# Designing a minibinder against a Hymenobacter SMI1/KNR4 protein

The target, an SMI1/KNR4 family (SUKH-1) protein from Hymenobacter: MNISLLKAAWEKAHIRAAQPASRAEIRAFERKYSVQLPKDMFDYFEQVNGMLDGEADDDLFAFYSLDQLETVADKFKDWHGVPKYSDALTTLDKPETYFVFSDFFINLEAFAIRLDDSSIFNQHVYAICGGIHQVVATSFSAFIDLYLHDSDTLII

The starting design, a 90-residue minibinder: MNLFEFYLKLAEIIRPFRAQRKANRKSDDDDDEDEFIEELVELLKEHKDEFSDEDKKEVKEFVKAVGKRYDLKHMSPKSLKAFVKDILNE

In silico complex, binder last:
Amino acid sequence: MNISLLKAAWEKAHIRAAQPASRAEIRAFERKYSVQLPKDMFDYFEQVNGMLDGEADDDLFAFYSLDQLETVADKFKDWHGVPKYSDALTTLDKPETYFVFSDFFINLEAFAIRLDDSSIFNQHVYAICGGIHQVVATSFSAFIDLYLHDSDTLII
Amino acid sequence: MNLFEFYLKLAEIIRPFRAQRKANRKSDDDDDEDEFIEELVELLKEHKDEFSDEDKKEVKEFVKAVGKRYDLKHMSPKSLKAFVKDILNE
């Protein structure tokens, strides 16, 4: 993953990145959820840490900072409206192991990475639209490459 | 009509507005926001009779969130929500 390309794209588009997370903050996140972030995602939070709260790019994607990450289980447990994300709590296996790090057009779609060492889909990135979900990338880095070069493929 | 489809059409309106707003940052001219509002009005009027009361409630909150995230200059998110409410109830 080329974090420099991501930063350059956001600077060119006048998108403000959040303050980079410290290693201590990232390790605290890992302890809180008993997970180990893949190296590419760890480096992403340490160098960029998503967009400032409320920012979105011209293609209507938003990327969350570390302190805004939530599991699918937590983010959507009281969800009302369209898409019906309460259905995701039933259709996803172990929804507490999916971490939502980005959305398209104010949660018209959500993007989550699965962090579950017991799963063969560990570290895969899912596009989620209510009760519908699909793997769109096999790693965080692959997702960022698609976002930068072919983001239409992420809209399901 | 499915609200999901309405939101997809709204996304198609928003994308050109954001591109025009960036091109116009040096200008005092806010025609891009006026064009967005006009297109939003037309989209709402086109579909309002297909919305349930619950749909209308959700649409107002969603459009308020759009106004907040995409920095409308002439309408606060609350004003935009009230504006949408009036159109939906016409």

The site is built largely from target loops and strands. It has a hydrophobic patch (Leu60, Phe104, Phe105, Ile106, Leu108), with Val82 to one side and an acidic loop, Gly54 to Asp59, to the other. The binder approaches with helices 1 and 3.

All structures and binding effects here, however plausible, are computed predictions and not measurements. Each variant is made from the working design, the best so far, and compared with it. Swaps always refer to the binder.

## The helix faces and their polar edges

Problem: Phe4, in helix 1, packs against the target's Val82, Pro83, Leu108 and Cys129. In helix 3, Ala65 touches the target's Ile106, and Val66 its Phe105 and Ile106. Is predicted binding worse or better with F4E+A65G+V66P?

Solution: Far worse, with no reliable pose. A charge on a hydrophobic surface could be responsible, as could glycine and proline destabilizing helix 3. The starting design stays.

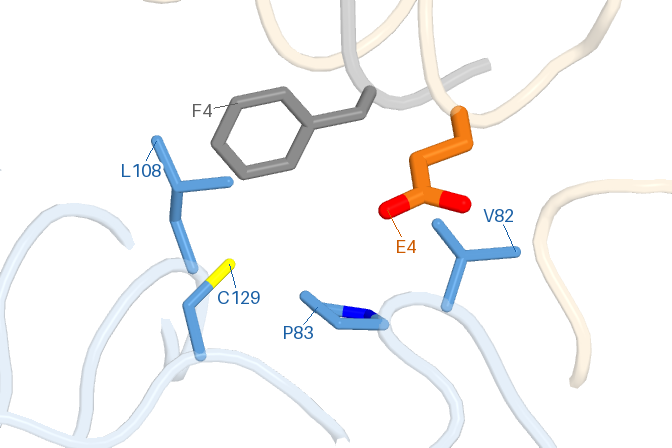
F4E beside the target's Val82, Pro83, Leu108 and Cys129, with the old side chain gray, the new one orange and target residues blue. In every panel, a dashed line is a polar contact in that particular model; a bond that most other predictions lack is treated as absent in the text.

Problem: Arg69, in helix 3, lies against the target's Ala56 and Ile106 and forms a salt bridge with its Asp103. Briefly: R69I and modelled binding?

Solution: It impairs it severely, leaving the binder's placement uncertain, and is dropped. Isoleucine probably lacks the reach and polar tip that suit this acidic edge.

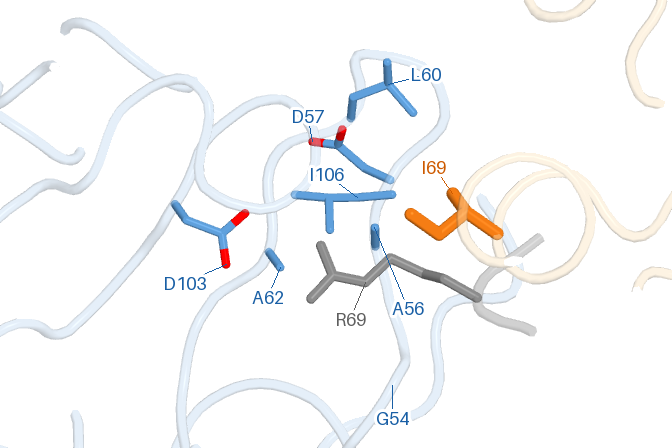
R69I with the target's Gly54, Ala56, Asp57, Leu60, Asp103 and Ile106.

Problem: Glu58, in helix 3, touches the target's Gly81 and Val82 and hydrogen-bonds to the Val82 backbone. Ala65 meets the target's Ile106. Does E58N+A65V make this a weaker binder in the prediction?

Solution: Yes, much weaker, and no dependable pose emerges. Valine is a poorer helix former than alanine, but this pair cannot show which swap matters. Neither is kept.

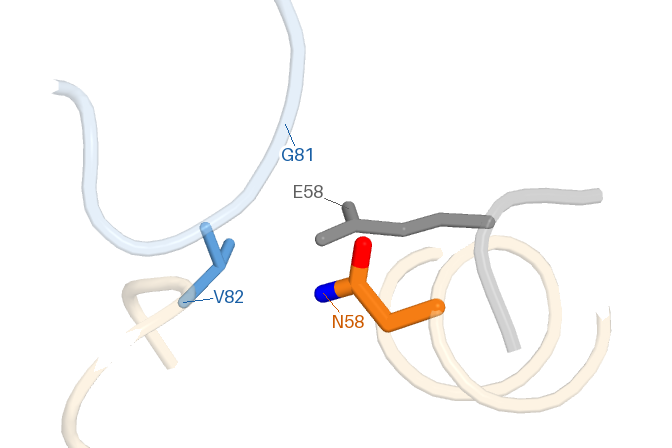
E58N near the target's Gly81 and Val82, with the variant laid onto the earlier pose.

Problem: Is E58N alone, changing that same contact with the target's Gly81 and Val82, an expected upgrade over the working design?

Solution: No, it is a large downgrade, again without a credible pose, and is discarded. This swap is enough to upset the starting design, perhaps by disturbing the Val82 contact or because asparagine sits poorly in helices.

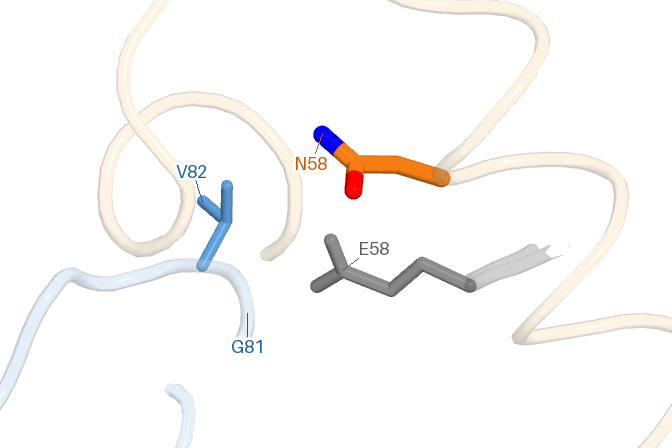
E58N on its own, laid onto the earlier pose beside the target's Gly81 and Val82.

Problem: Tyr70, in helix 3, contacts the target's Ala56, Leu60, Phe105 and Ile106, while Ala65 contacts only Ile106. Which better describes the modelled A65Y+Y70L variant, a stronger binder or a weaker one?

Solution: A much weaker one, whose position cannot be trusted. Leucine may cover less than the Tyr70 ring, or tyrosine may crowd position 65. The starting design remains.

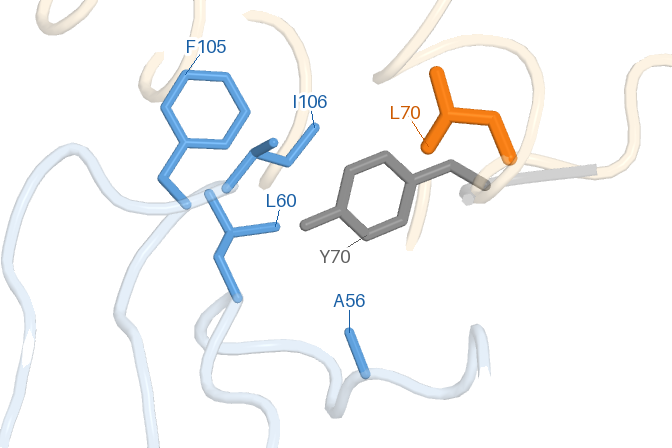
Y70L laid onto the earlier pose, among the target's Ala56, Leu60, Phe105 and Ile106.

Problem: Arg18, in helix 1, hydrogen-bonds to the target's Ala56 backbone and pairs with its Asp58. Phe62, in helix 3, rests on the target's Phe105 and Ile106, and Ala65 on Ile106. Is computed binding worse or better with R18A+F62L+A65F?

Solution: Far worse, with no convincing arrangement, so all are dropped. The variant removes a polar anchor, shrinks one hydrophobic side chain and enlarges another, and any of these could contribute.

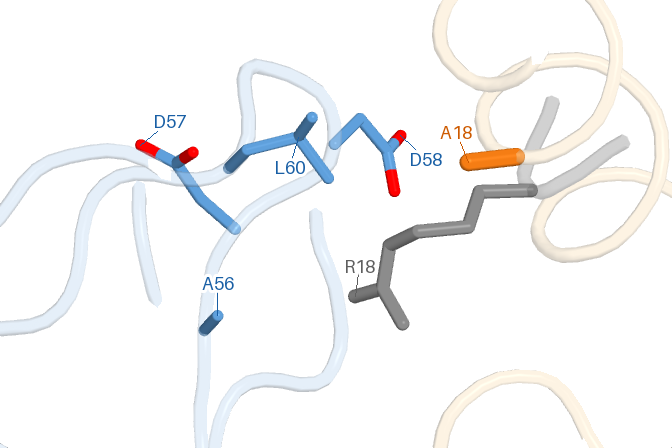
R18A beside the target's Ala56, Asp57, Asp58 and Leu60.

## Helix 1 and its neighbors on the hydrophobic patch

Problem: In helix 1, Arg15 leans on the target's Leu60 and Phe104, and Pro16 has no lasting target contact. Briefly: R15K+P16D and predicted binding?

Solution: It improves it, and both swaps enter the working design. Lys15 touches the target's Asp59 and Leu60. The binder's Arg18 trades packing on the target's Asp58 for Leu60, and Arg69 gains a hydrogen bond to the target's Gly54 backbone. Removing a mid-helix proline may steady helix 1 while lysine suits the acidic loop, but the effects are not separated.

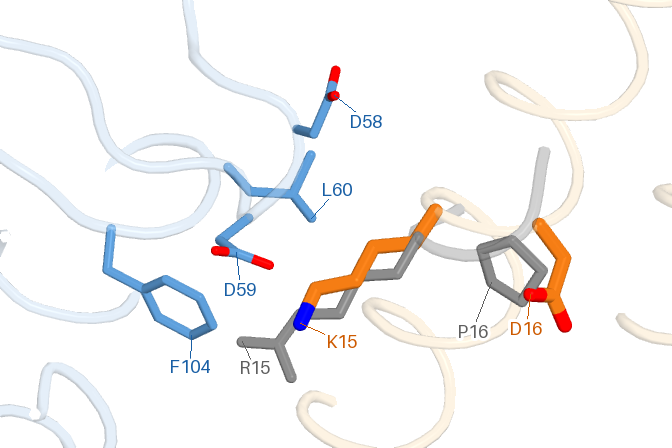
R15K+P16D with the target's Asp58, Asp59, Leu60 and Phe104.

Problem: Ala11, in helix 1, sits against the target's Phe105. Does A11I weaken the modelled binding?

Solution: Yes, greatly, and alanine stays. The binder shifts, and Ile11 meets the target's Leu108 instead. Phe4 and Tyr7 both lose Leu108, and Phe4 also leaves the target's Cys129 for Ile132. A small side chain at 11 probably lets the helix lie close enough to seat these rings.

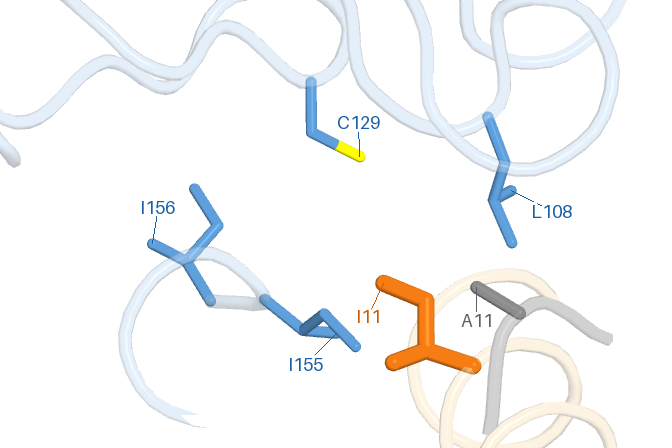
A11I near the target's Leu108, Cys129, Ile155 and Ile156, with the old binder laid onto the new pose.

Problem: Ala11 and Phe62 both touch the target's Phe105, and Glu58 its Val82. Is A11L+E58A+F62Y a predicted upgrade?

Solution: No, a downgrade, and it is set aside. Leu11 only grazes the target's Phe104, Leu108, Ile155 and Ile156. Ala58 meets its Gly81, and Tyr62 touches its Ile106 and hydrogen-bonds to its Phe105 backbone. The binder shifts and Phe4 again loses Leu108 and Cys129, which suggests, without isolating it, a problem with bulk at 11.

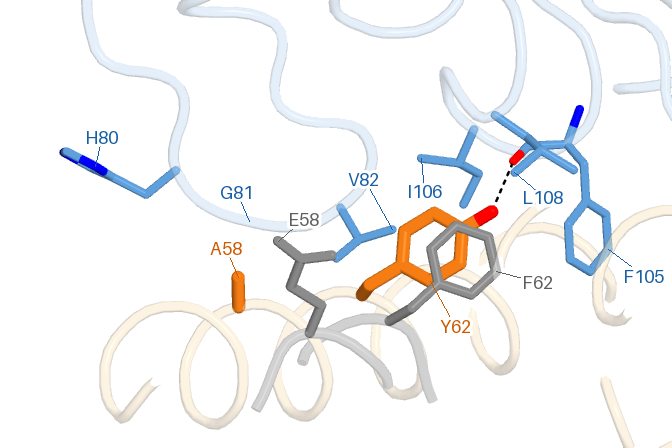
F62Y and E58A with the target's Gly81, Val82, Phe105, Ile106 and Leu108.

Problem: In helix 1, Leu8 touches the target's Phe104 and Leu10 its Phe105. Glu58 touches its Val82. Is L8H+L10I+E58Q expected to be a stronger binder or a weaker one?

Solution: A far weaker one, with no trustworthy pose, so nothing carries forward. Polar histidine or branched isoleucine may fit the aromatic patch poorly, though glutamine's part is unknown.

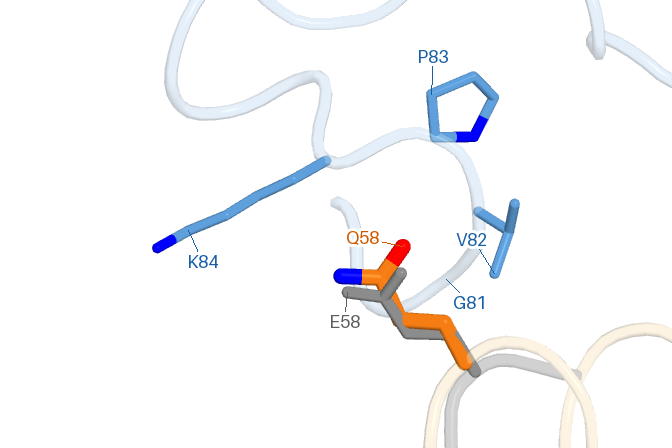
E58Q laid onto the earlier pose, by the target's Gly81, Val82, Pro83 and Lys84.

Problem: Tyr7, in helix 1, spans the target's Val82 and Leu108. Glu58 also meets Val82, and Phe62 meets the target's Phe105. Is modelled binding worse or better with Y7F+E58K+F62Y?

Solution: Worse, and the working design stands. All keep those partners, and Tyr62 adds a hydrogen bond to the Phe105 backbone. However, Arg69 loses its hydrogen bonds to the target's Gly54 and Glu55, and Arg18 comes off the target's Leu60. A looser hold on the acidic loop may outweigh the new bond.

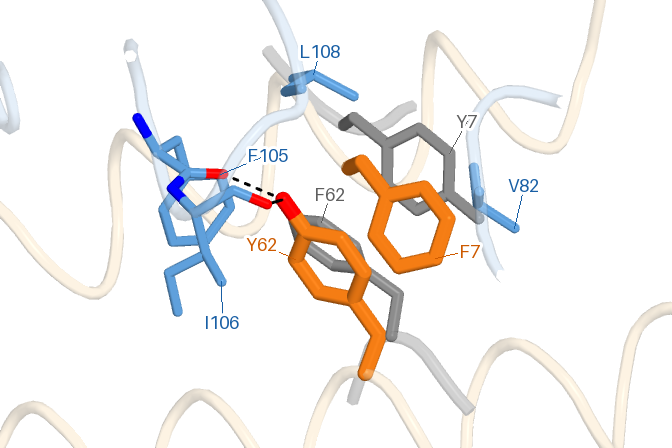
F62Y and Y7F with the target's Val82, Phe105, Ile106 and Leu108.

## The rim and the acidic loop

Problem: Ala65, in helix 3, now only brushes the target's Ile106. Briefly: A65L and computed binding?

Solution: It improves it, and Leu65 joins the working design. Leucine also just brushes Ile106, so contacts do not explain the gain. It may support the helix or the binder's own packing.

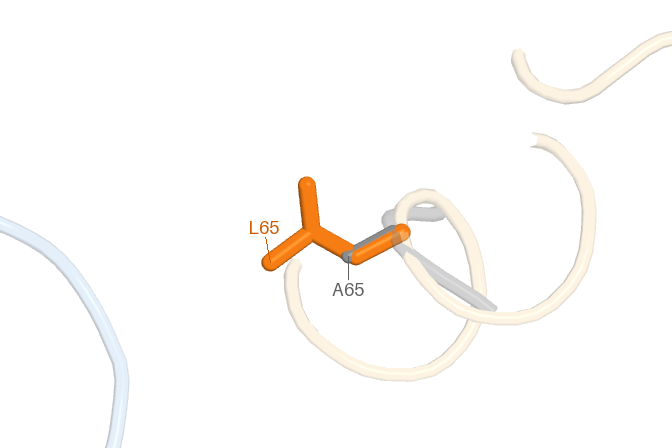
A65L, with no target residue near enough to draw.

Problem: Arg25 lies in a binder loop, with no persistent target contact. Does R25K make the predicted binding weaker?

Solution: No, it is about unchanged, and the swap is not adopted. Lys25 also stays clear of the target, although Tyr70 picks up the target's Ile106. Keeping the charge away from the interface plausibly changes little.

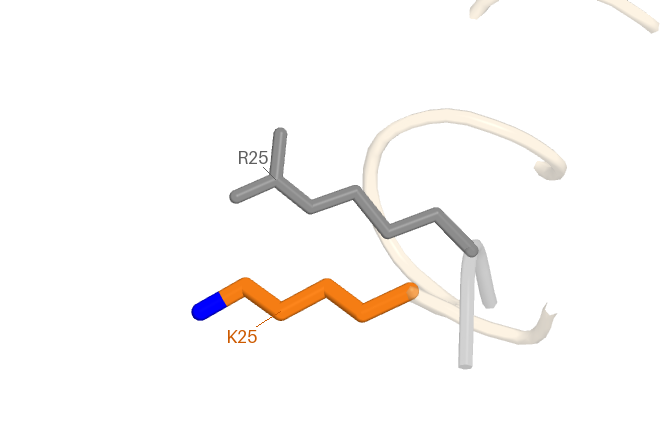
R25K, with no target residue within drawing range.

Problem: Arg18 hydrogen-bonds to the backbone of the target's Ala56 and Asp57 and touches its Leu60. Leu65 skims its Ile106. Is R18K+L65E an expected upgrade?

Solution: No, a large downgrade, and it is rejected. Lys18 retains Leu60 and forms a salt bridge with the target's Asp58, but the backbone bonds vanish, as do those from Arg69 to the target's Gly54 and Glu55. Glu65 lies against Ile106. Lysine may be unable to replace arginine's broad hydrogen-bonding tip, or glutamate may be unwelcome beside a hydrophobic residue.

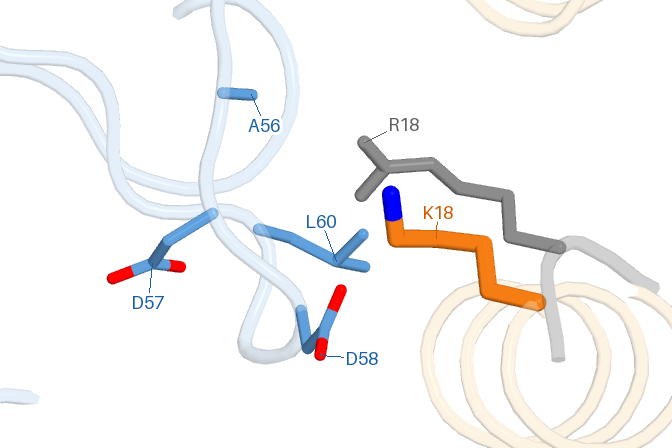
R18K against the target's Ala56, Asp57, Asp58 and Leu60.

Problem: Glu58 touches the target's Val82, and Phe62 its Val82, Phe105 and Ile106. Arg69 rests on Ile106 and hydrogen-bonds to the target's Gly54 and Glu55 backbone. Which describes the modelled E58N+F62Y+R69E variant, stronger or weaker?

Solution: Weaker, and it is not kept. Asn58 touches the target's Gly81 and Val82, so asparagine here need not abolish the pose. Tyr62 hydrogen-bonds to the Phe105 and Ile106 backbone. Glu69 retains only Ile106, a likely cost because glutamate cannot donate hydrogen bonds to backbone carbonyls and brings negative charge toward an acidic loop.

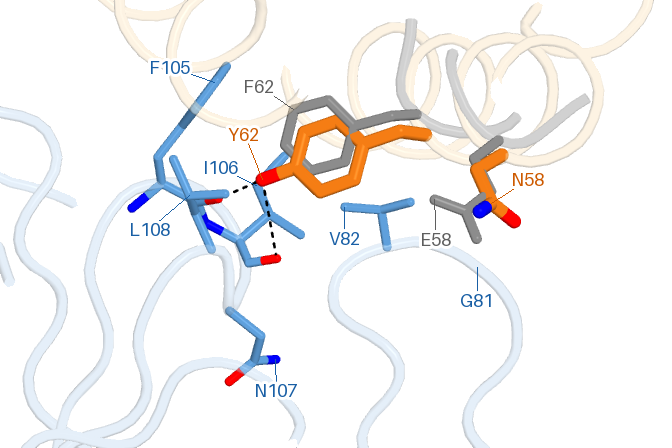
F62Y and E58N with the target's Gly81, Val82, Phe105, Ile106, Asn107 and Leu108.

## The Leu60 and Val82 contacts

Problem: Ile14, in helix 1, bridges the target's Leu60 and Phe105, and Glu58 meets its Val82. Is predicted binding worse or better with I14A+E58D?

Solution: Far worse, and the pair is dropped. The binder shifts, with Ala14 on the target's Phe104 and Phe105. The binder's Asp58 moves to the target's His80 and Gly81 and pairs with its Lys84, while Phe4 loses the target's Leu108, Cys129 and Ile156. Shrinking Ile14 may remove a central support, though the swaps are not isolated.

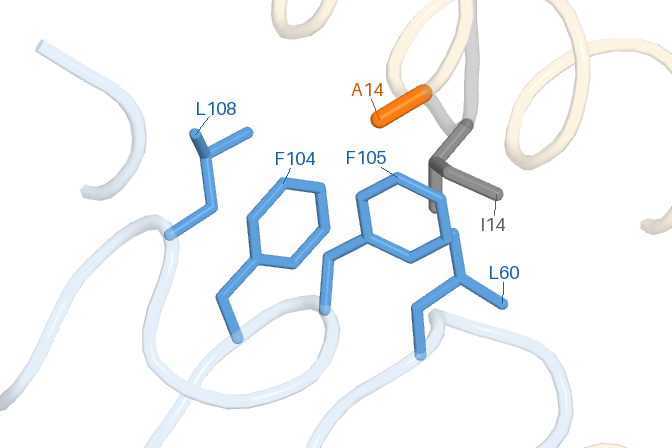
I14A with the target's Leu60, Phe104, Phe105 and Leu108, the old binder laid onto the new pose.

Problem: Met1 and Arg25, both in binder loops, make no regular target contact, and Glu58 touches the target's Val82. Briefly: M1S+R25K+E58D and expected binding?

Solution: It improves it, and all are kept. Ser1 and Lys25 remain off the target, and the binder's Asp58 retains Val82. Tyr70 gains the target's Phe105 and Ile106, while Phe4 loses its Ile156. R25K alone was neutral, so the other swaps or the combination probably matter, but the contacts give no clear cause. Aspartate's tolerance here points to I14A as the previous variant's likelier problem.

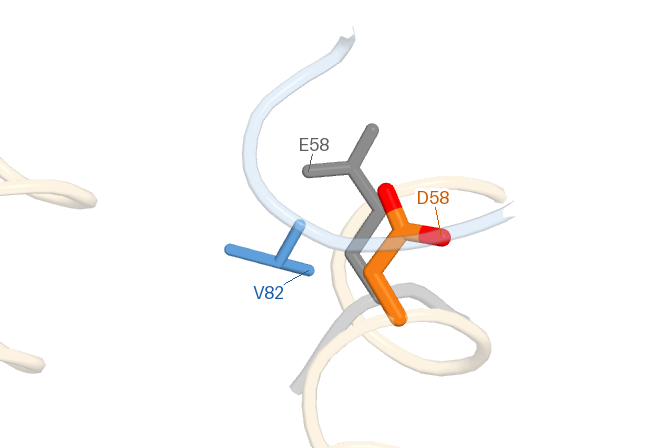
E58D beside the target's Val82.

## The resulting design

The overall best carries M1S+R15K+P16D+R25K+E58D+A65L. It has a confidently modelled interface and is predicted to bind far better than the start.

Its sequence: SNLFEFYLKLAEIIKDFRAQRKANKKSDDDDDEDEFIEELVELLKEHKDEFSDEDKKDVKEFVKLVGKRYDLKHMSPKSLKAFVKDILNE

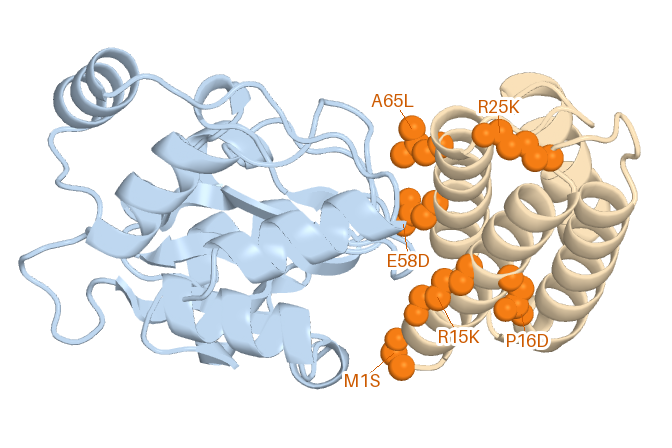
The whole final complex, with the target pale blue, the binder pale orange and side chains that differ from the start as orange spheres.

## What this target wants

The predictions favor a close-fitting hydrophobic face. On helix 1, Phe4 and Tyr7 cover the target's Leu108, while Leu10, a small Ala11 and a bulkier Ile14 meet its Phe105. On helix 3, Phe62, Val66 and Tyr70 cover Phe105 and, between them, the target's Ile106 and Leu60. Leucine is preferred to alanine at the rim position 65.

Along the target's acidic loop, they favor basic side chains: Arg18 and Arg69 hydrogen-bonding to its backbone, Lys15 beside its Asp59 and Lys22 paired with its Asp58. Binder position 58 accommodates glutamate or aspartate against the target's Val82.

Single swaps argue against isoleucine at 11 or 69 and, in the starting design, asparagine at 58. Combined swaps suggest, less firmly, avoiding helical prolines, charge at 4, a smaller residue at 14 and the loss of Arg18. Every Tyr62 variant is predicted to bind less well despite new hydrogen bonds, so an added contact is best judged alongside what the rest of the interface gives up.